The target is a bacterial HIT family protein.

Target sequence: MPSIFTRIIRGEIPSHRVAESEAFLAFLDIRPIRPGHTLVVPKMEVDQFFRLDDGILADIMRFAKPIALAIQEVTGAERVGAAVAGFDVPHAHLHLIPADSMRDLDFSRQAAASPEELAAMAAEIREVLGR

Starting minibinder sequence: SSPYAERLEALFNQFVNTDDKKEKSRLIKQMKAVAEELRPESEEISKKLYSILEDAQELVNEGKISEATPFIDAVLGTLAFWEANQ

All structures and outcomes here were predicted by computation, and none was measured in an experiment.

## Candidate 1: L59F

L59F lowered predicted affinity relative to the starting design, which remained the running best. In binder helix 3, L59 rested against the target's M1, and phenylalanine did the same. Both side chains are hydrophobic, but the ring found no new partner, so its greater bulk and rigidity may simply have fitted less well.

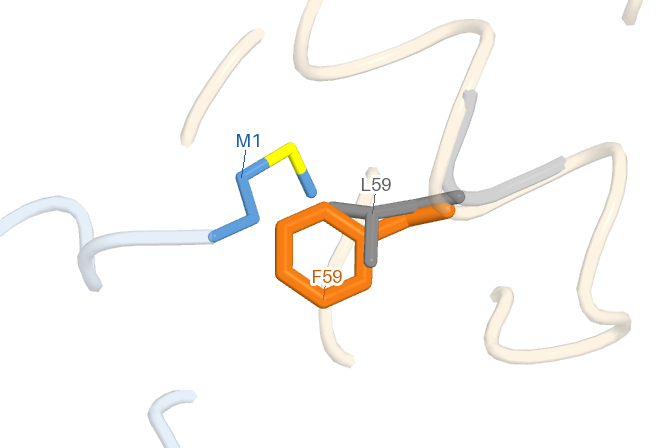
L59F beside target M1, with the old side chain in gray, the new one in orange and the target in blue. Dashes in these pictures mark polar contacts in a single prediction; the text follows the consensus of the predictions, so the two can differ.

## Candidate 2: D73E

D73E ranked higher and became the running best. Aspartate at this position in binder helix 4 lay against target R31 and formed a salt bridge with it, and glutamate preserved both interactions. The charge was unchanged, which suggests that the extra methylene let the carboxylate meet the arginine in a more comfortable geometry.

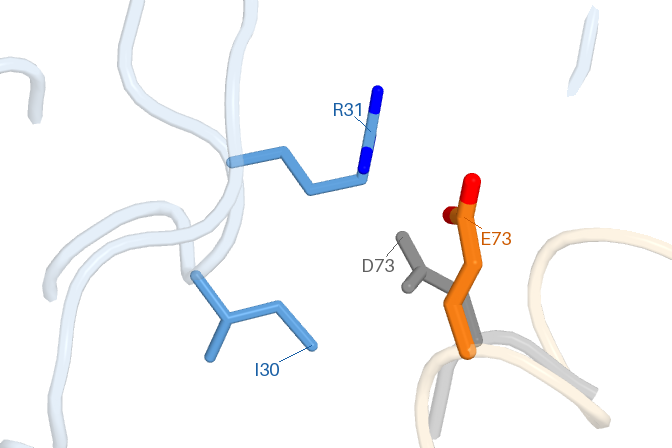
D73E with target residues I30 and R31.

## Candidate 3: V60T+P70Q+A84F

Predicted affinity was higher with V60T+P70Q+A84F, and all three mutations were carried forward. Near the end of binder helix 4, A84 had touched only target P115, whereas phenylalanine extended to E116 and A119 as well. Q70 kept the proline's contacts with target D88 and V89, and nearby binder S66 gained a hydrogen bond to D88. Position 60, in helix 3, made no lasting target contact in either form. The broader packing of F84 is a plausible source of the gain, although no mutation was isolated.

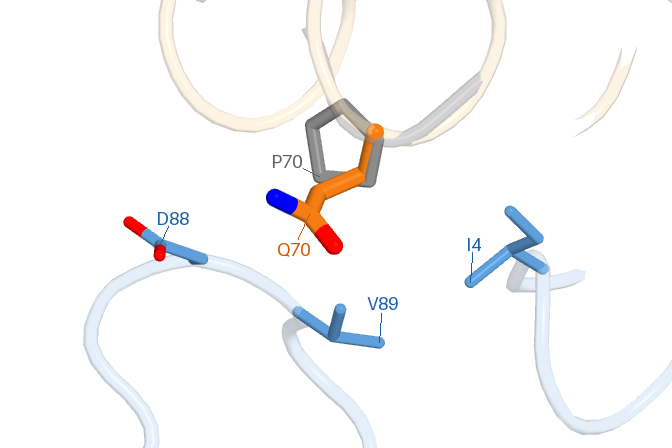
P70Q with target residues I4, D88 and V89.

## Candidate 4: K47E

K47E left predicted affinity about the same and was not kept. Neither lysine nor glutamate at this helix 3 position engaged the target consistently, which probably explains why even a reversal of charge mattered so little.

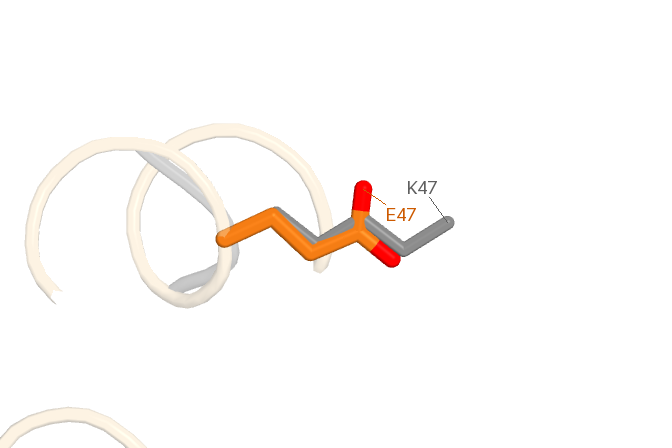
K47E, with no target residue near enough to be drawn.

## Candidate 5: T69K

T69K ranked about level with the running best, which stayed in place. Although it sat in helix 4 beside the binder's interface residue Q70, the threonine had no steady partner on the target, and the longer, positively charged lysine found none either.

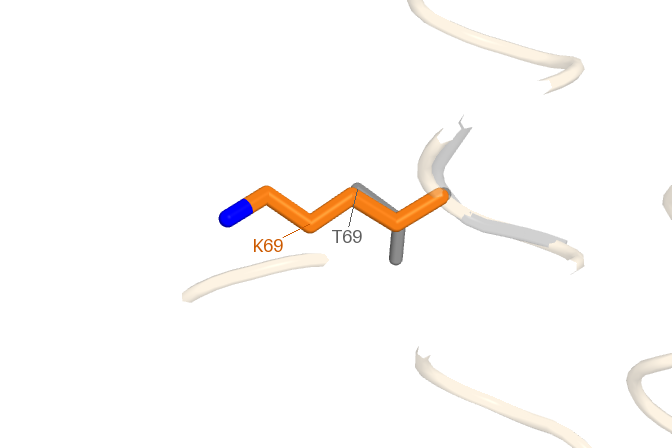
T69K, with no target residue close enough to show.

## Candidate 6: I52Y+E73W+F81I

I52Y+E73W+F81I was expected to hurt binding and was set aside. In binder helix 3, Y52 kept the contact with target I13, reached R7 and formed a hydrogen bond to the backbone of E12. In helix 4, however, the uncharged W73 lay against target R31 without a salt bridge, and I81 held on to target P14 but lost H16. Elsewhere, binder F71 picked up target R7, while binder F84 lost target A119. The missing charge pair and aromatic packing may have outweighed the new contacts, or the tyrosine itself may have been a poor fit.

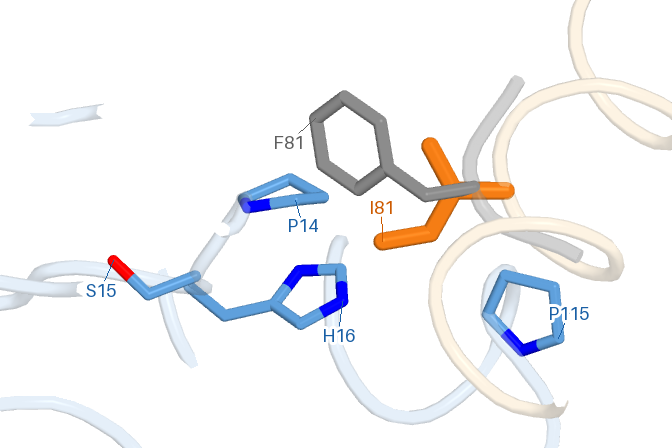
F81I with target residues P14, S15, H16 and P115.

## Candidate 7: F84R

With F84R, predicted affinity was far lower, so the binder kept its phenylalanine. The ring had covered target P115, E116 and A119, but arginine lost P115 and only grazed the others. Although E116 offered an opposite charge, no salt bridge appeared. This patch seems to favor a broad hydrophobic side chain over a flexible, charged one.

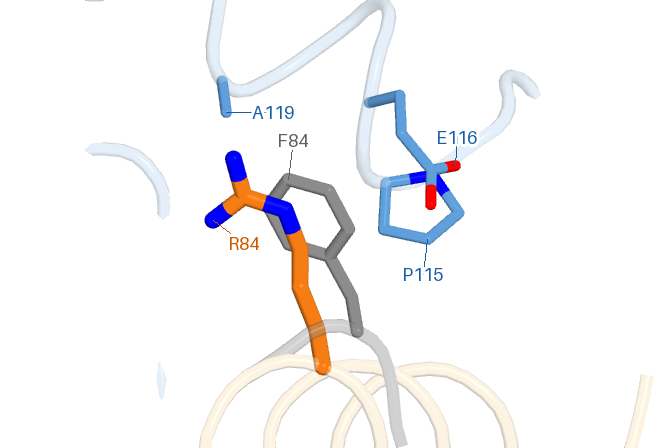
F84R with target residues P115, E116 and A119.

## Candidate 8: L59T+F71L+E73R

L59T+F71L+E73R ranked far lower and was discarded. The binder's L59 and F71 had nestled against target M1 and I4, respectively, and their smaller replacements only brushed those partners. R73 still touched target R31, but a salt bridge had given way to positive charges close together. Looser hydrophobic packing and electrostatic repulsion probably both contributed, though their shares could not be separated.

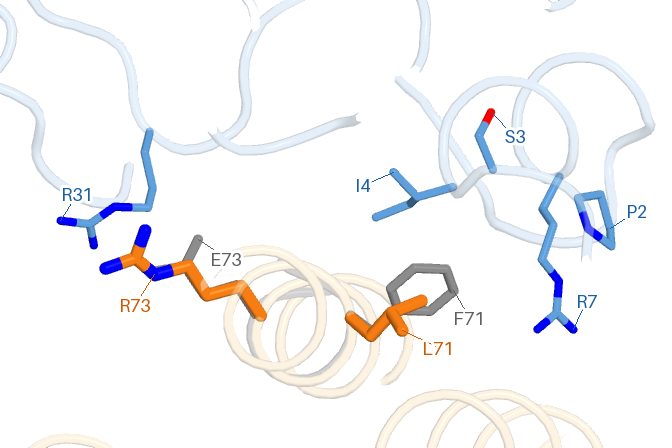
E73R and F71L with target residues P2, S3, I4, R7 and R31.

## Candidate 9: E67R+Q70K+F84I

Predicted affinity fell with E67R+Q70K+F84I, and the running best was unchanged. Along binder helix 4, R67 still met target P90, and K70 still met target D88 and V89, without forming a salt bridge to the aspartate. I84 retained target P115 and E116 but fell short of A119. That loss fits the idea that position 84 needs reach as well as hydrophobicity, although the added positive charge at 67 and 70 could also have played a part.

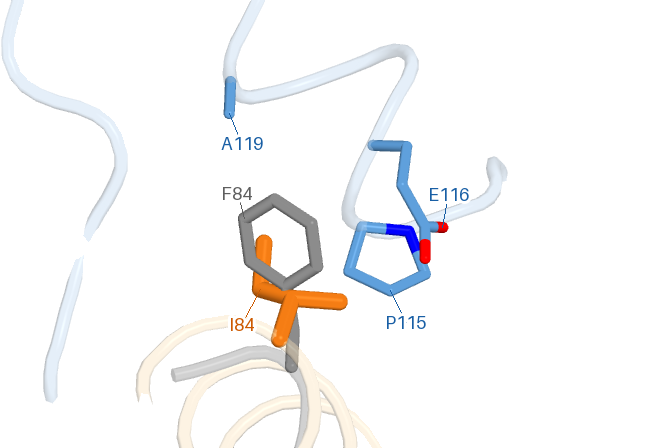
F84I with target residues P115, E116 and A119.

## Candidate 10: E41V+Y50E+T69K

E41V+Y50E+T69K was expected to help binding, and it became the running best. These positions lay in binder helices 2, 3 and 4, respectively, and none held a steady contact with the target before or after, so the contacts do not explain the gain. T69K alone had been neutral, which points to the other mutations or to the combination. An indirect effect on the binder's fold or charge distribution is possible.

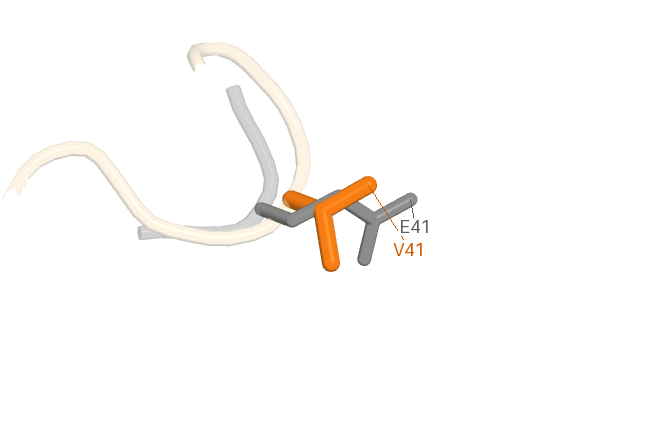
E41V, with no target residue near enough to appear.

## Candidate 11: K47E+E54K+E62K

K47E+E54K+E62K made little difference to predicted affinity and was not carried forward. Each mutation reversed a charge in binder helix 3, at a position with no regular target partner before or after. Together they made the binder more positive, a shift that seemed unimportant at sites outside the interface.

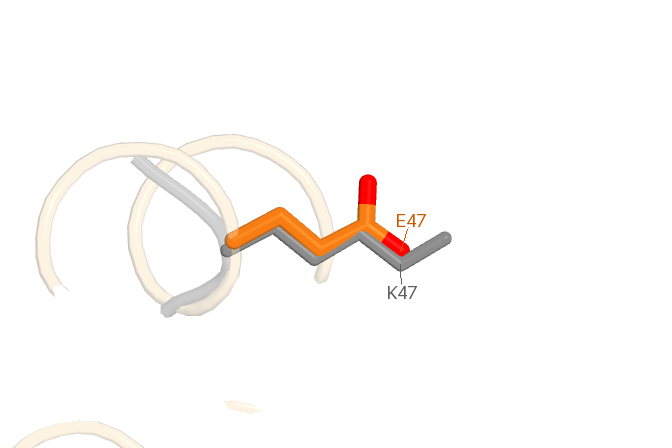
K47E from this combination, with no target residue close enough to draw.

## Candidate 12: K47E

Tried alone on the newer running best, K47E again ranked about the same and was left out. Position 47 still had no steady contact with the target. Binder A74 gained a contact with target I4, but this brought no evident benefit.

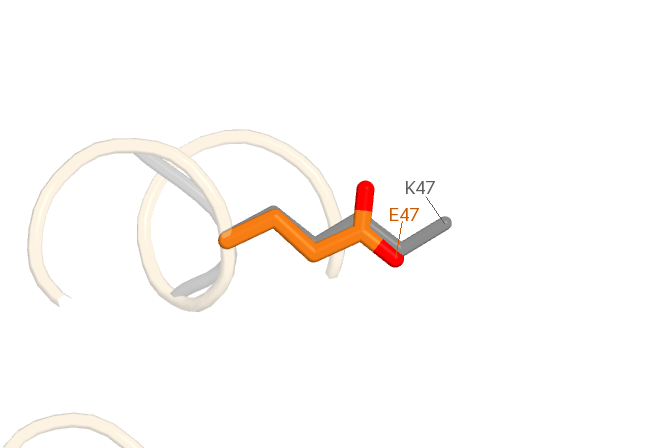
K47E as a single mutation, with no target residue near enough to show.

## Candidate 13: K48E+D55E+T78I

Predicted affinity was far lower for K48E+D55E+T78I, and none of the mutations was kept. In binder helix 3, K48 had skimmed target G11 and E12, while E48 skimmed E12 and P14, bringing an acid near another acid. E55 preserved the contact with target M1 and the salt bridge to R7, and I78, in helix 4, stayed against target P14.

The losses appeared at unmutated binder residues: S51 lost its hydrogen bond to target R7, F81 lost target P14, and F84 lost target A119. The larger side chains at 55 and 78 may have nudged the binder out of place, but no single mutation could be blamed.

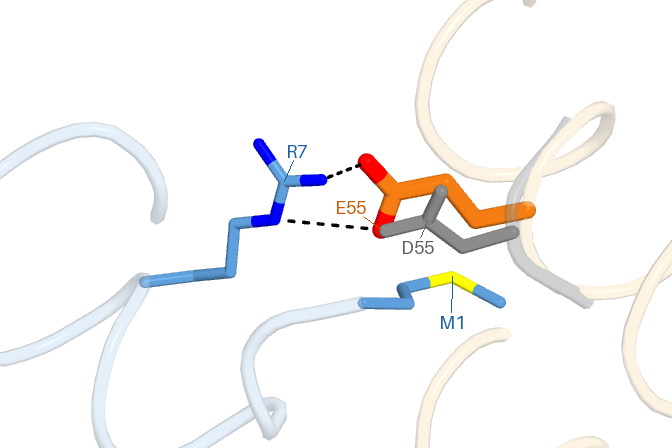
D55E with target residues M1 and R7.

## Candidate 14: I52F

I52F ranked far lower, and isoleucine was retained. In binder helix 3, I52 had sat against target I13, and phenylalanine touched target R7 in addition. The contacts alone do not account for so large a drop. Tyrosine here had also reached R7 in a candidate that ranked lower, so an aromatic ring may crowd a site that suits a compact, branched side chain.

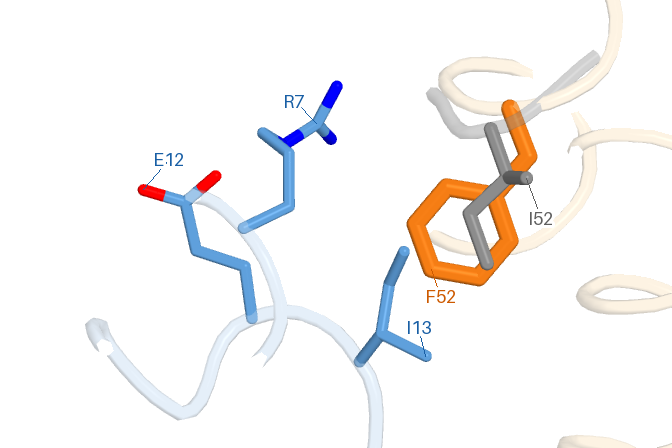
I52F with target residues R7, E12 and I13.

## Candidate 15: N85H

N85H was expected neither to help nor to hurt, and the running best stood. This position followed F84 at the end of binder helix 4, yet neither asparagine nor histidine settled against the target. The new ring apparently had nothing to add to its neighbor's packing.

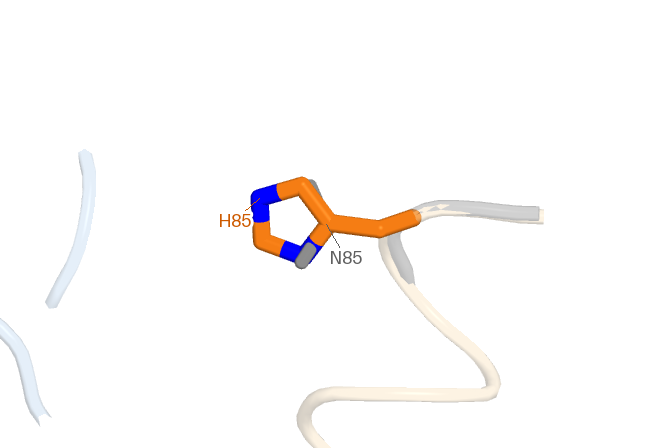
N85H, with no target residue close enough to be included.

## Candidate 16: T78Y

T78Y gave lower predicted affinity and was dropped. Threonine and tyrosine both met target P14 from binder helix 4, so the larger side chain added no partner, while binder F84 lost its contact with target A119. The same contact had vanished in the candidate containing T78I, suggesting that extra bulk at 78 disturbs packing farther along the helix.

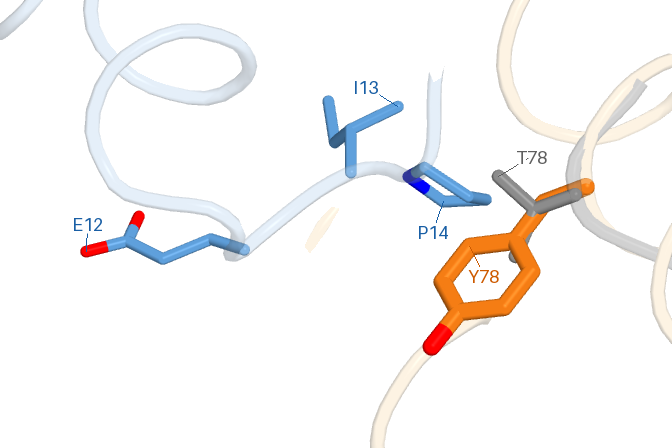
T78Y with target residues E12, I13 and P14.

## The final design and what the predictions favor

The best design overall was candidate 10, which carried E41V+Y50E+V60T+T69K+P70Q+D73E+A84F. It ranked far higher than the starting design, and its interface was predicted with confidence.

Final sequence: SSPYAERLEALFNQFVNTDDKKEKSRLIKQMKAVAEELRPVSEEISKKLESILEDAQELTNEGKISEAKQFIEAVLGTLAFWEFNQ

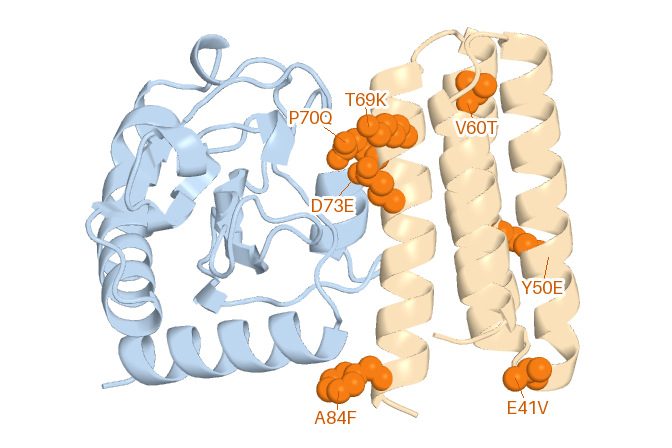
The whole final complex, with the target in pale blue, the binder in pale orange and the side chains that differ from the start as orange spheres.

Binder helices 3 and 4 carried the interface. On helix 3, the predictions favor medium-sized aliphatic side chains, with I52 against target I13 and L59 against target M1. The final design also kept a hydrogen bond from binder S51 and a salt bridge from binder D55 to target R7, though neither position was tested alone.

On helix 4, the clearest preferences are for an acid at 73 to pair with target R31, with glutamate ahead of aspartate, a small residue such as threonine at 78 against target P14, and phenylalanine at 84 across target P115, E116 and A119. Evidence from combined mutations more tentatively supports F71 against target I4, F81 against target P14 and H16, and S66 and Q70 beside target D88.

The predictions argue against aromatic rings at binder positions 52, 59 and 78, against arginine at 84, and probably against removing the negative charge at 73. Charge reversals outside the interface changed little, although one set of mutations there did rank higher. Overall, the favored binder pairs the target's arginines with acids and matches the size of each hydrophobic side chain to its site.